Interviewer: What is the target?

Designer: A bacterial SpoU-type tRNA/rRNA methyltransferase domain protein. The site spans several helices and neighbouring loops. Structures and outcomes here are computed, with each swap's effect inferred from a predicted complex rather than measured.

Interviewer: The target sequence is: MIVIAHHIRSLHNVGSIFRSCDVFGVEKLYLSGITGVPPRKEIAKVALGSEHRVVWEHVDEILELIGQLRIDGYRIVALENGVGAQPIDVLEKWEQVVLILGNEVEGIAPAILDQCDARVEIAMPGRKQSLNVSVATGIALFALTRRPG

The starting binder, a helical miniprotein, is: MSKEEYQAMLQILKILKKELKEILSGGKLSPEDIKKAEEIFREIIRIVMEIGKSGMSSEELDDLLNQLHEALLRFGELVKKAENN

Predicted structure:
């Protein structure tokens, strides 16, 4: 499992994403675009040391990264609600997944979505708006890394 | 609750049940950590059942989802601990 945190605005959310990646054994976390990187006090306050355990890297060009990961055999999945999004359990049998997280306000740009093999969402009762990205990431990583046997 | 929402909740509970069974059968955690895992499992069930209730405000739902996220992290730490032992 690989995670790409693209255009994450909040350093609090970055720290929370690090913590989820650490707990669920994410192979690598890419921080792309405007996403802040360690060391930052606000990241460290929330990440609680996970920023030192998770293998991470900043990248400038997300589309180039996606292309390389596809060559390496990964399937590319966008975590985003909306038209065309599927429930996360459709990935139950997928191996070598890259999970792309998007901007808290604008989501994931169409050019990136066009490169994805699937769009998945965390459906919640009575909620039409997107979940906080860090919360959605934690739930998604739990479901994808701890699949039913 | 919609069919999709119901399936998402069932998926979470199914995974938790599997992981708890493995922890209990593996002998890799202390009795104290096993007790914690069982308590967290019951807490997650309670939270999922509360999320399924109608009439909830957006703020109440956000609070429950934050609680769910934290409980999943605490449970995952125990699973990781069991796997490393």
């Amino acid at each position: 499992m690989i995670v790409i945190a693209h255009h994450i605005r909040s350093l609090h959310n970055v720290g929370s994403i690090f913590r989820s990646c650490d707990v669920f054994g994410v192979e690598k976390l890419y921080l792309s675009g405007i996403t802040g990187v360690p060391p930052r006090k606000e990241i460290a306050k929330v990440a609680l040391g996970s920023e030192h355990r998770v293998v991470w890297e900043h990248v400038d060009e997300i589309l180039e990264l996606i292309g390389q990961l596809r060559i390496d055999g990964y399937r590319i999945v966008a975590l985003e609600n909306g038209v065309g999004a599927q429930p996360i359990d459709v990935l139950e049998k997928w191996e070598q997944v890259v999970l792309i997280l998007g901007n808290e306000v604008e989501g994931i740009a169409p050019a990136i979505l066009d490169q994805c093999d699937a769009r998945v969402e965390i459906a919640m009762p009575g909620r039409k708006q997107s979940l906080n990205v860090s919360v959605a990431t934690g739930i998604a990583l739990f479901a994808l890394t701890r699949r039913p046997g | 609750m919609s069919k999709e929402e119901y399936q998402a909740m069932l998926q979470i509970l199914k995974i938790l049940k599997k992981e708890l069974k493995e922890i209990l059968s593996g002998g890799k955690l202390s009795p104290e950590d096993i007790k914690k895992a069982e308590e967290i499992f019951r807490e997650i069930i309670r939270i999922v059942m509360e999320i399924g209730k109608s009439g909830m405000s957006s703020e109440e739902l956000d609070d429950l989802l934050n609680q769910l996220h934290e409980a999943l992290l605490r449970f995952g730490e125990l699973v990781k601990k069991a796997e490393n032992n």

Briefly: S2T+E4K and predicted binding?

Designer: Greatly improved, making this variant the current lead. Binder position 2 has no steady contact either way. In helix 1, Glu4 rested against the target's Pro87; Lys4 keeps that, hydrogen-bonds to Ala85's backbone and forms a salt bridge with Glu121. Putting a positive charge beside that acid probably explains the gain, though neither swap is tested alone.

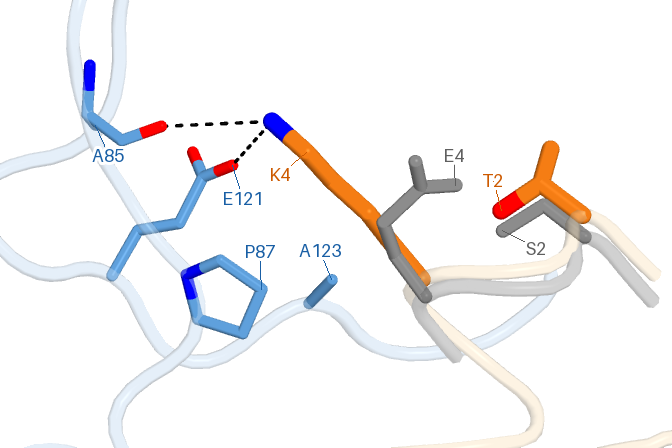
E4K and S2T near target Ala85, Pro87 and Glu121, with old side chains gray, new ones orange and target residues blue. Each close-up shows one of several predicted models, with close polar atoms joined by dashes; some don't hold up in repeat predictions, and the text doesn't count them.

Interviewer: Does Q11F give better predicted affinity than the current lead has?

Designer: Yes, far better, and it is kept. Gln11 in helix 1 touched the target's Asp89 and Pro148. Phe11 reaches across Ile88, Asp89, Glu92, Ala143 and Arg147, while the binder's Lys14 gains a salt bridge to target Glu92. The broad, nonpolar ring seems to fill this patch better than an amide.

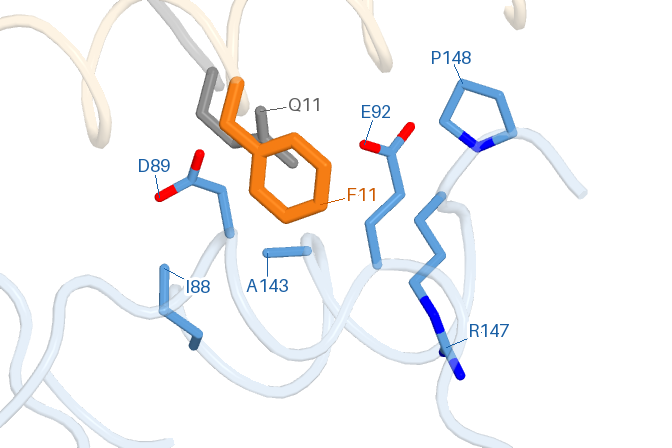
Q11F among target Ile88, Asp89, Glu92, Ala143 and Arg147.

Interviewer: Suppose I12H+I15P+L72M were present. Would the model expect a poorer binder?

Designer: Yes, far poorer, so they are dropped. All three original residues lay against the target's Phe142, with binder Ile12 and Leu72 also covering target Ile139. The variant has no reliable docking arrangement to inspect. Proline may disrupt helix 1, and histidine brings polarity to a hydrophobic surface, but their effects cannot be separated.

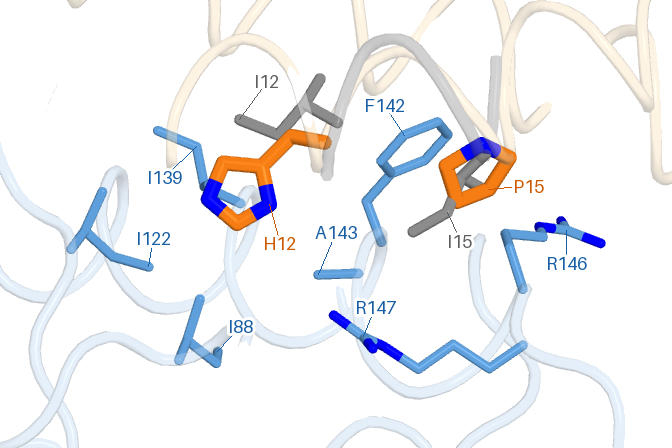
I15P and I12H beside target Ile139, Phe142 and Arg146.

Interviewer: Tell me if E19I+L73M compromises predicted binding.

Designer: Yes, severely, and the current lead stands. In helix 3, Met73 meets the same target residues as Leu73: Arg19, Ser20, Val23 and Phe24. In helix 1, Ile19 touches target Phe142 but cannot replace Glu19's salt bridge to Arg146. Losing that charge pair is the likelier cause.

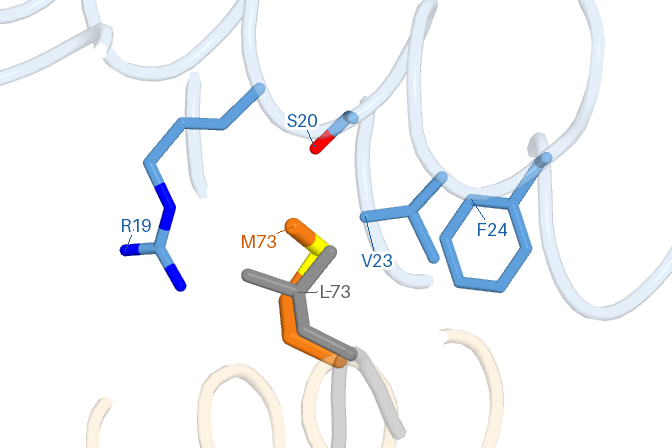
L73M against target Arg19, Ser20, Val23 and Phe24.

Interviewer: Before I order E5Q+E77P, is it expected to hurt binding?

Designer: Yes, badly, so it is set aside. Gln5 keeps Glu5's contacts with the target's Ala123, Met124 and Pro125, adding a backbone hydrogen bond. Pro77 loses Glu77's salt bridge to target Arg19 and only grazes Val23, and the binder's Lys80 loses its bridge to target Asp22. I suspect proline distorts helix 3.

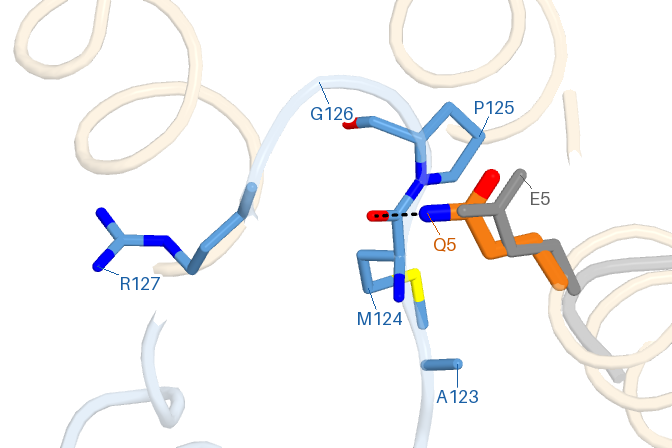
E5Q alongside target Ala123, Met124 and Pro125.

Interviewer: What does L65Y+H69Y+G76A do to modelled binding?

Designer: It impairs it, and the current lead stays. Locally, helix 3 gains contacts: Tyr65 adds target Leu131 to Met124, Tyr69 keeps His69's hydrogen bond to target Ser20 and adds Ser16's backbone, and Ala76 settles against target Phe24. But helix 1 loses some, including Lys14's bridge to target Glu92. The combined bulk may shift how the binder sits.

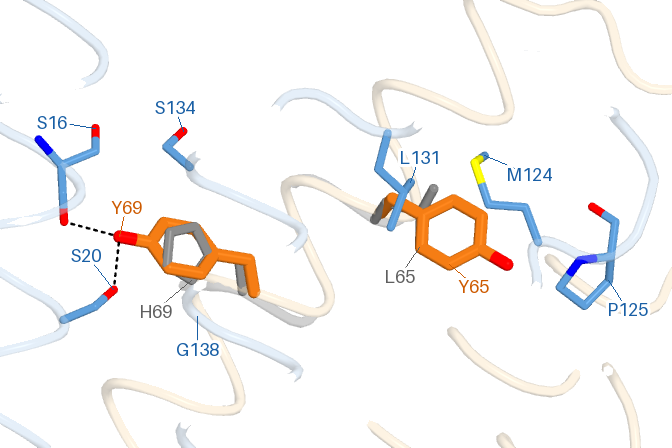
H69Y and L65Y near target Ser16, Ser20, Met124 and Leu131.

Interviewer: Would D62N give better computed affinity?

Designer: No, poorer, so Asp62 stays in helix 3. It formed a salt bridge with the target's Arg127, whereas Asn62 holds no steady contact. The two side chains are similar in size, which suggests the negative charge is what matters beside this basic loop.

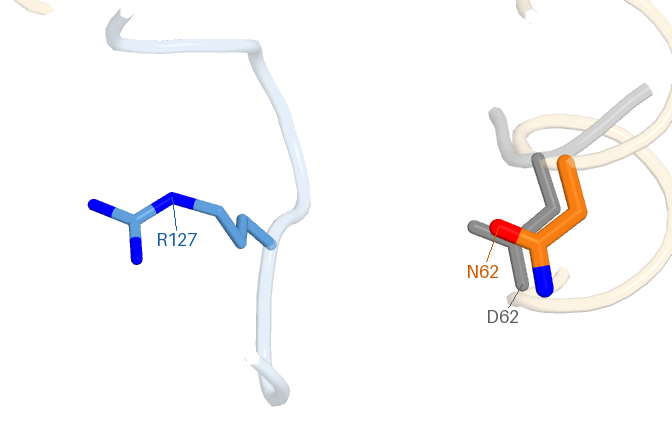
D62N beside target Arg127.

Interviewer: Suppose we had E5A+K80R. Would predicted binding be poorer?

Designer: No, better, and this becomes the current lead. Ala5 still fits against the target's Ala123, Met124 and Pro125, so that spot apparently needs no long side chain. Arg80, in helix 3, keeps Lys80's salt bridge and backbone hydrogen bond to target Asp22. Such similar contacts don't reveal which swap helps.

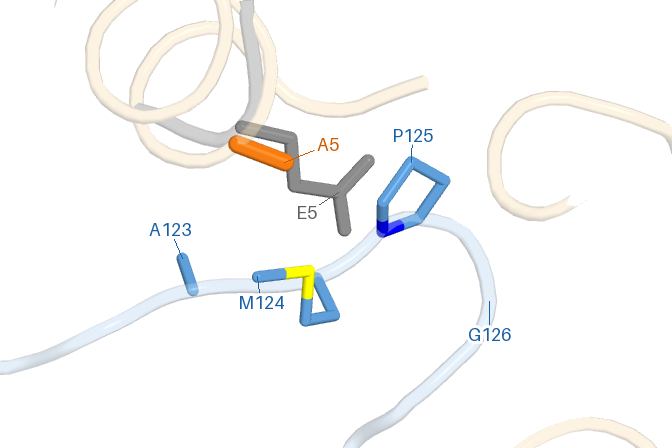
E5A alongside target Ala123, Met124 and Pro125.

Interviewer: Tell me if K14R+S58D+L65F weakens binding in the model.

Designer: It doesn't; it strengthens it, and all three carry forward. Arg14 preserves the bridge to target Glu92. In helix 3, Ser58 only brushed target Arg127, while Asp58 lies against Lys128. Phe65 extends beyond Leu65's contact with target Met124 to Pro125, Leu131 and Ile139. That wider hydrophobic cover plausibly helps, although tyrosine here was part of a poorer variant, and neither ring is tested alone.

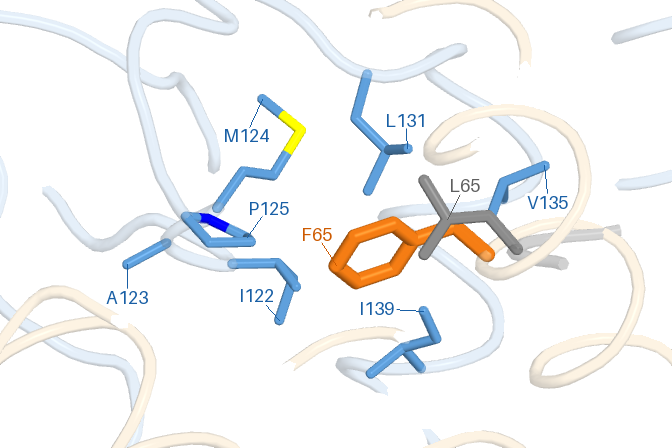
L65F among target Met124, Pro125, Leu131 and Ile139.

Interviewer: Before A8M+P31E goes on the order sheet, does it hurt predicted binding?

Designer: No, it's essentially neutral, and is not adopted. Unlike Ala8, Met8 reaches the target's Ile88, Ile122 and Ala123. However, the binder's Phe11 loses target Ile88 and its Ile12 loses target Ile139, so the changes may cancel. Position 31, in helix 2, makes no lasting contact either way.

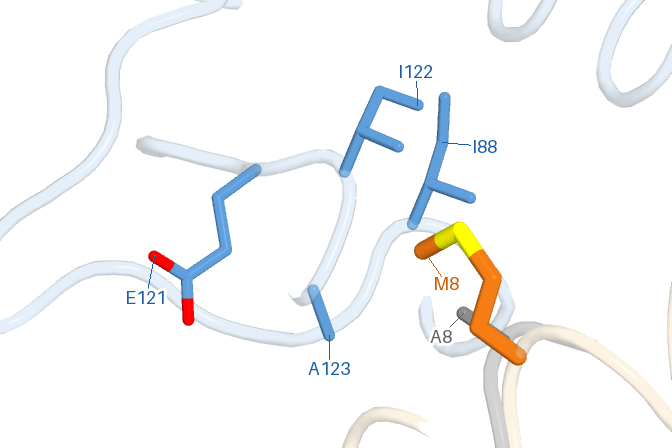
A8M near target Ile88, Ile122 and Ala123.

Interviewer: Briefly: F11L+L72E and expected binding?

Designer: Sharply impaired, so both are discarded. The model cannot place this variant with confidence. Leucine offers less surface than Phe11 did to the target's Ile88 and Ala143, and Glu72 puts a charge where Leu72 met target Ile139 and Phe142. Burying an acid is usually costly, but either swap could contribute.

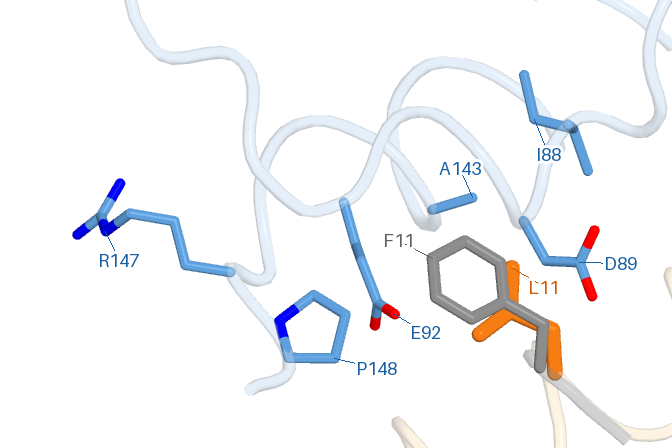
F11L near target Ile88, Asp89, Glu92 and Ala143.

Interviewer: Does K4R+E83D improve predicted affinity?

Designer: No, it's about equal, and the current lead remains. Arg4 retains Lys4's bonds to the target's Ala85 and Glu121, and touches Pro87. Near the binder's C-terminus, Asp83 bridges to target Arg146 as Glu83 did. Charge seems to count for more than exact shape at both positions.

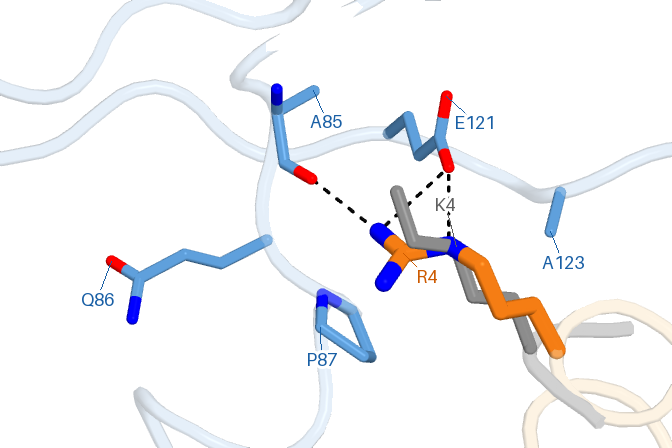
K4R beside target Ala85, Pro87 and Glu121.

Interviewer: With M1Q+D58K+L68I, would the modelled binder be poorer?

Designer: No, about as good, so nothing carries forward. Gln1 gives up Met1's contact with target Pro125, Lys58 meets target Gln129 instead of Lys128, and Ile68 covers target Ile139 as Leu68 did. New hydrogen bonds to the target's Gly126 and Arg127 may compensate. Evidently position 58 need not be acidic.

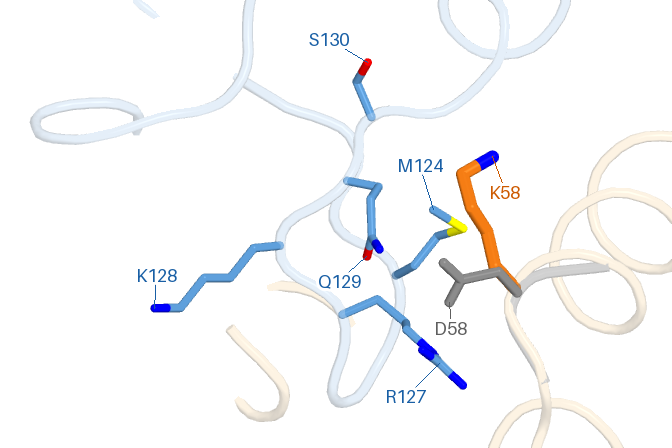
D58K near target Arg127, Lys128 and Gln129.

Interviewer: Tell me if F11M+L72V compromises computed binding.

Designer: Yes, heavily, and it is rejected. Met11 keeps the target's Ile88, Asp89 and Ala143 but loses Glu92 and Pro148, and the binder's Arg14 loses its salt bridge. Val72 keeps target Phe142 but trades Ile139 for Phe24. Both replacements are hydrophobic, so size and shape probably matter too.

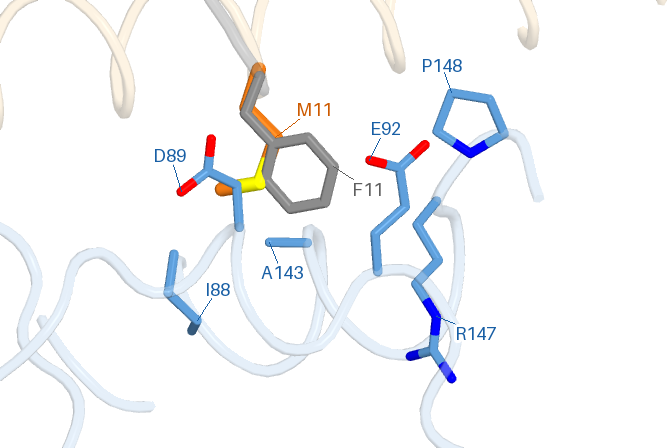
F11M among target Ile88, Asp89, Glu92, Ala143 and Pro148.

Interviewer: Before I order E19G+R80Q, is binding predicted to suffer?

Designer: Yes, greatly, so the current lead holds. Gly19 loses Glu19's bridge to target Arg146 and may loosen helix 1. Gln80 keeps the hydrogen bond to target Asp22's backbone but loses the salt bridge. Removing Arg80's positive charge from beside target Arg53 evidently doesn't make up for these losses.

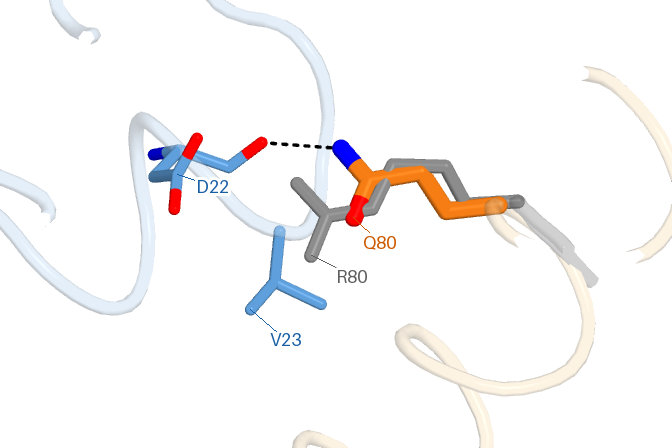
R80Q beside target Asp22 and Val23.

Interviewer: And L16A's effect on predicted binding?

Designer: Essentially none, and Leu16 is retained. It rested on the target's Phe142, which Ala16 scarcely reaches. The binder's Phe75 now contacts that ring, perhaps making up the difference.

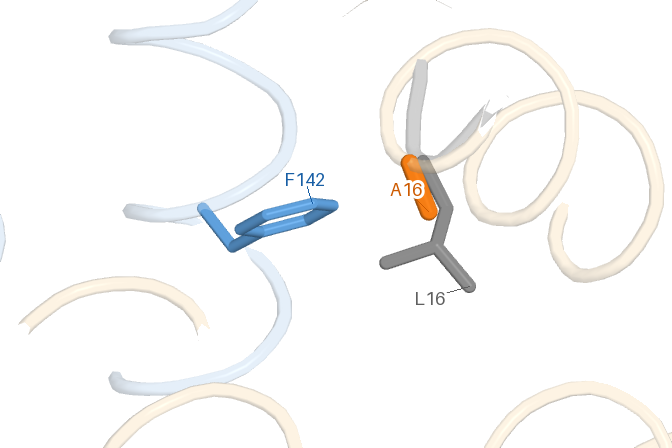
L16A beside target Phe142.

Interviewer: Which design comes out best?

Designer: The one carrying S2T+E4K+E5A+Q11F+K14R+S58D+L65F+K80R. Its interface is confidently modelled, and it is predicted to bind far better than the starting design.

Its sequence is: MTKKAYQAMLFILRILKKELKEILSGGKLSPEDIKKAEEIFREIIRIVMEIGKSGMSDEELDDLFNQLHEALLRFGELVRKAENN

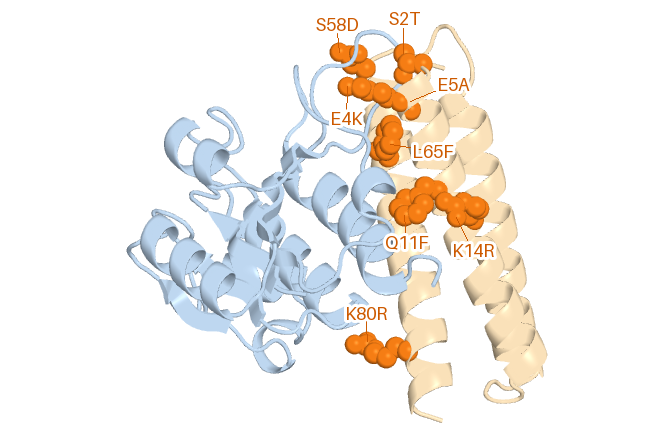
The final complex, with the target pale blue, the binder pale orange and side chains that differ from the start as orange spheres.

Interviewer: What does this target want from a binder?

Designer: The predictions favor a hydrophobic centre on helices 1 and 3. Binder Phe11, against target Ile88 and Ala143, has the clearest support. Binder Ile12, Ile15 and Leu72 cover target Phe142 and its neighbours, Phe65 spans target Met124 to Ile139, and Leu73 meets target Val23 and Phe24.

Around that centre, they favor complementary charges: positive side chains at binder positions 4, 14 and 80, facing target Glu121, Glu92 and Asp22, and acids at binder positions 19 and 83, facing target Arg146. Binder position 62 wants an acid too, for the loop carrying target Arg127 and Lys128. Alanine suffices at binder positions 5 and 16.

They disfavor prolines in the contacting helices, charge or smaller side chains at binder position 72, replacing its Phe11, and neutralizing the salt bridges, though most of those warnings come from combined swaps. Extra contacts alone need not improve predicted binding, particularly when existing ones are lost.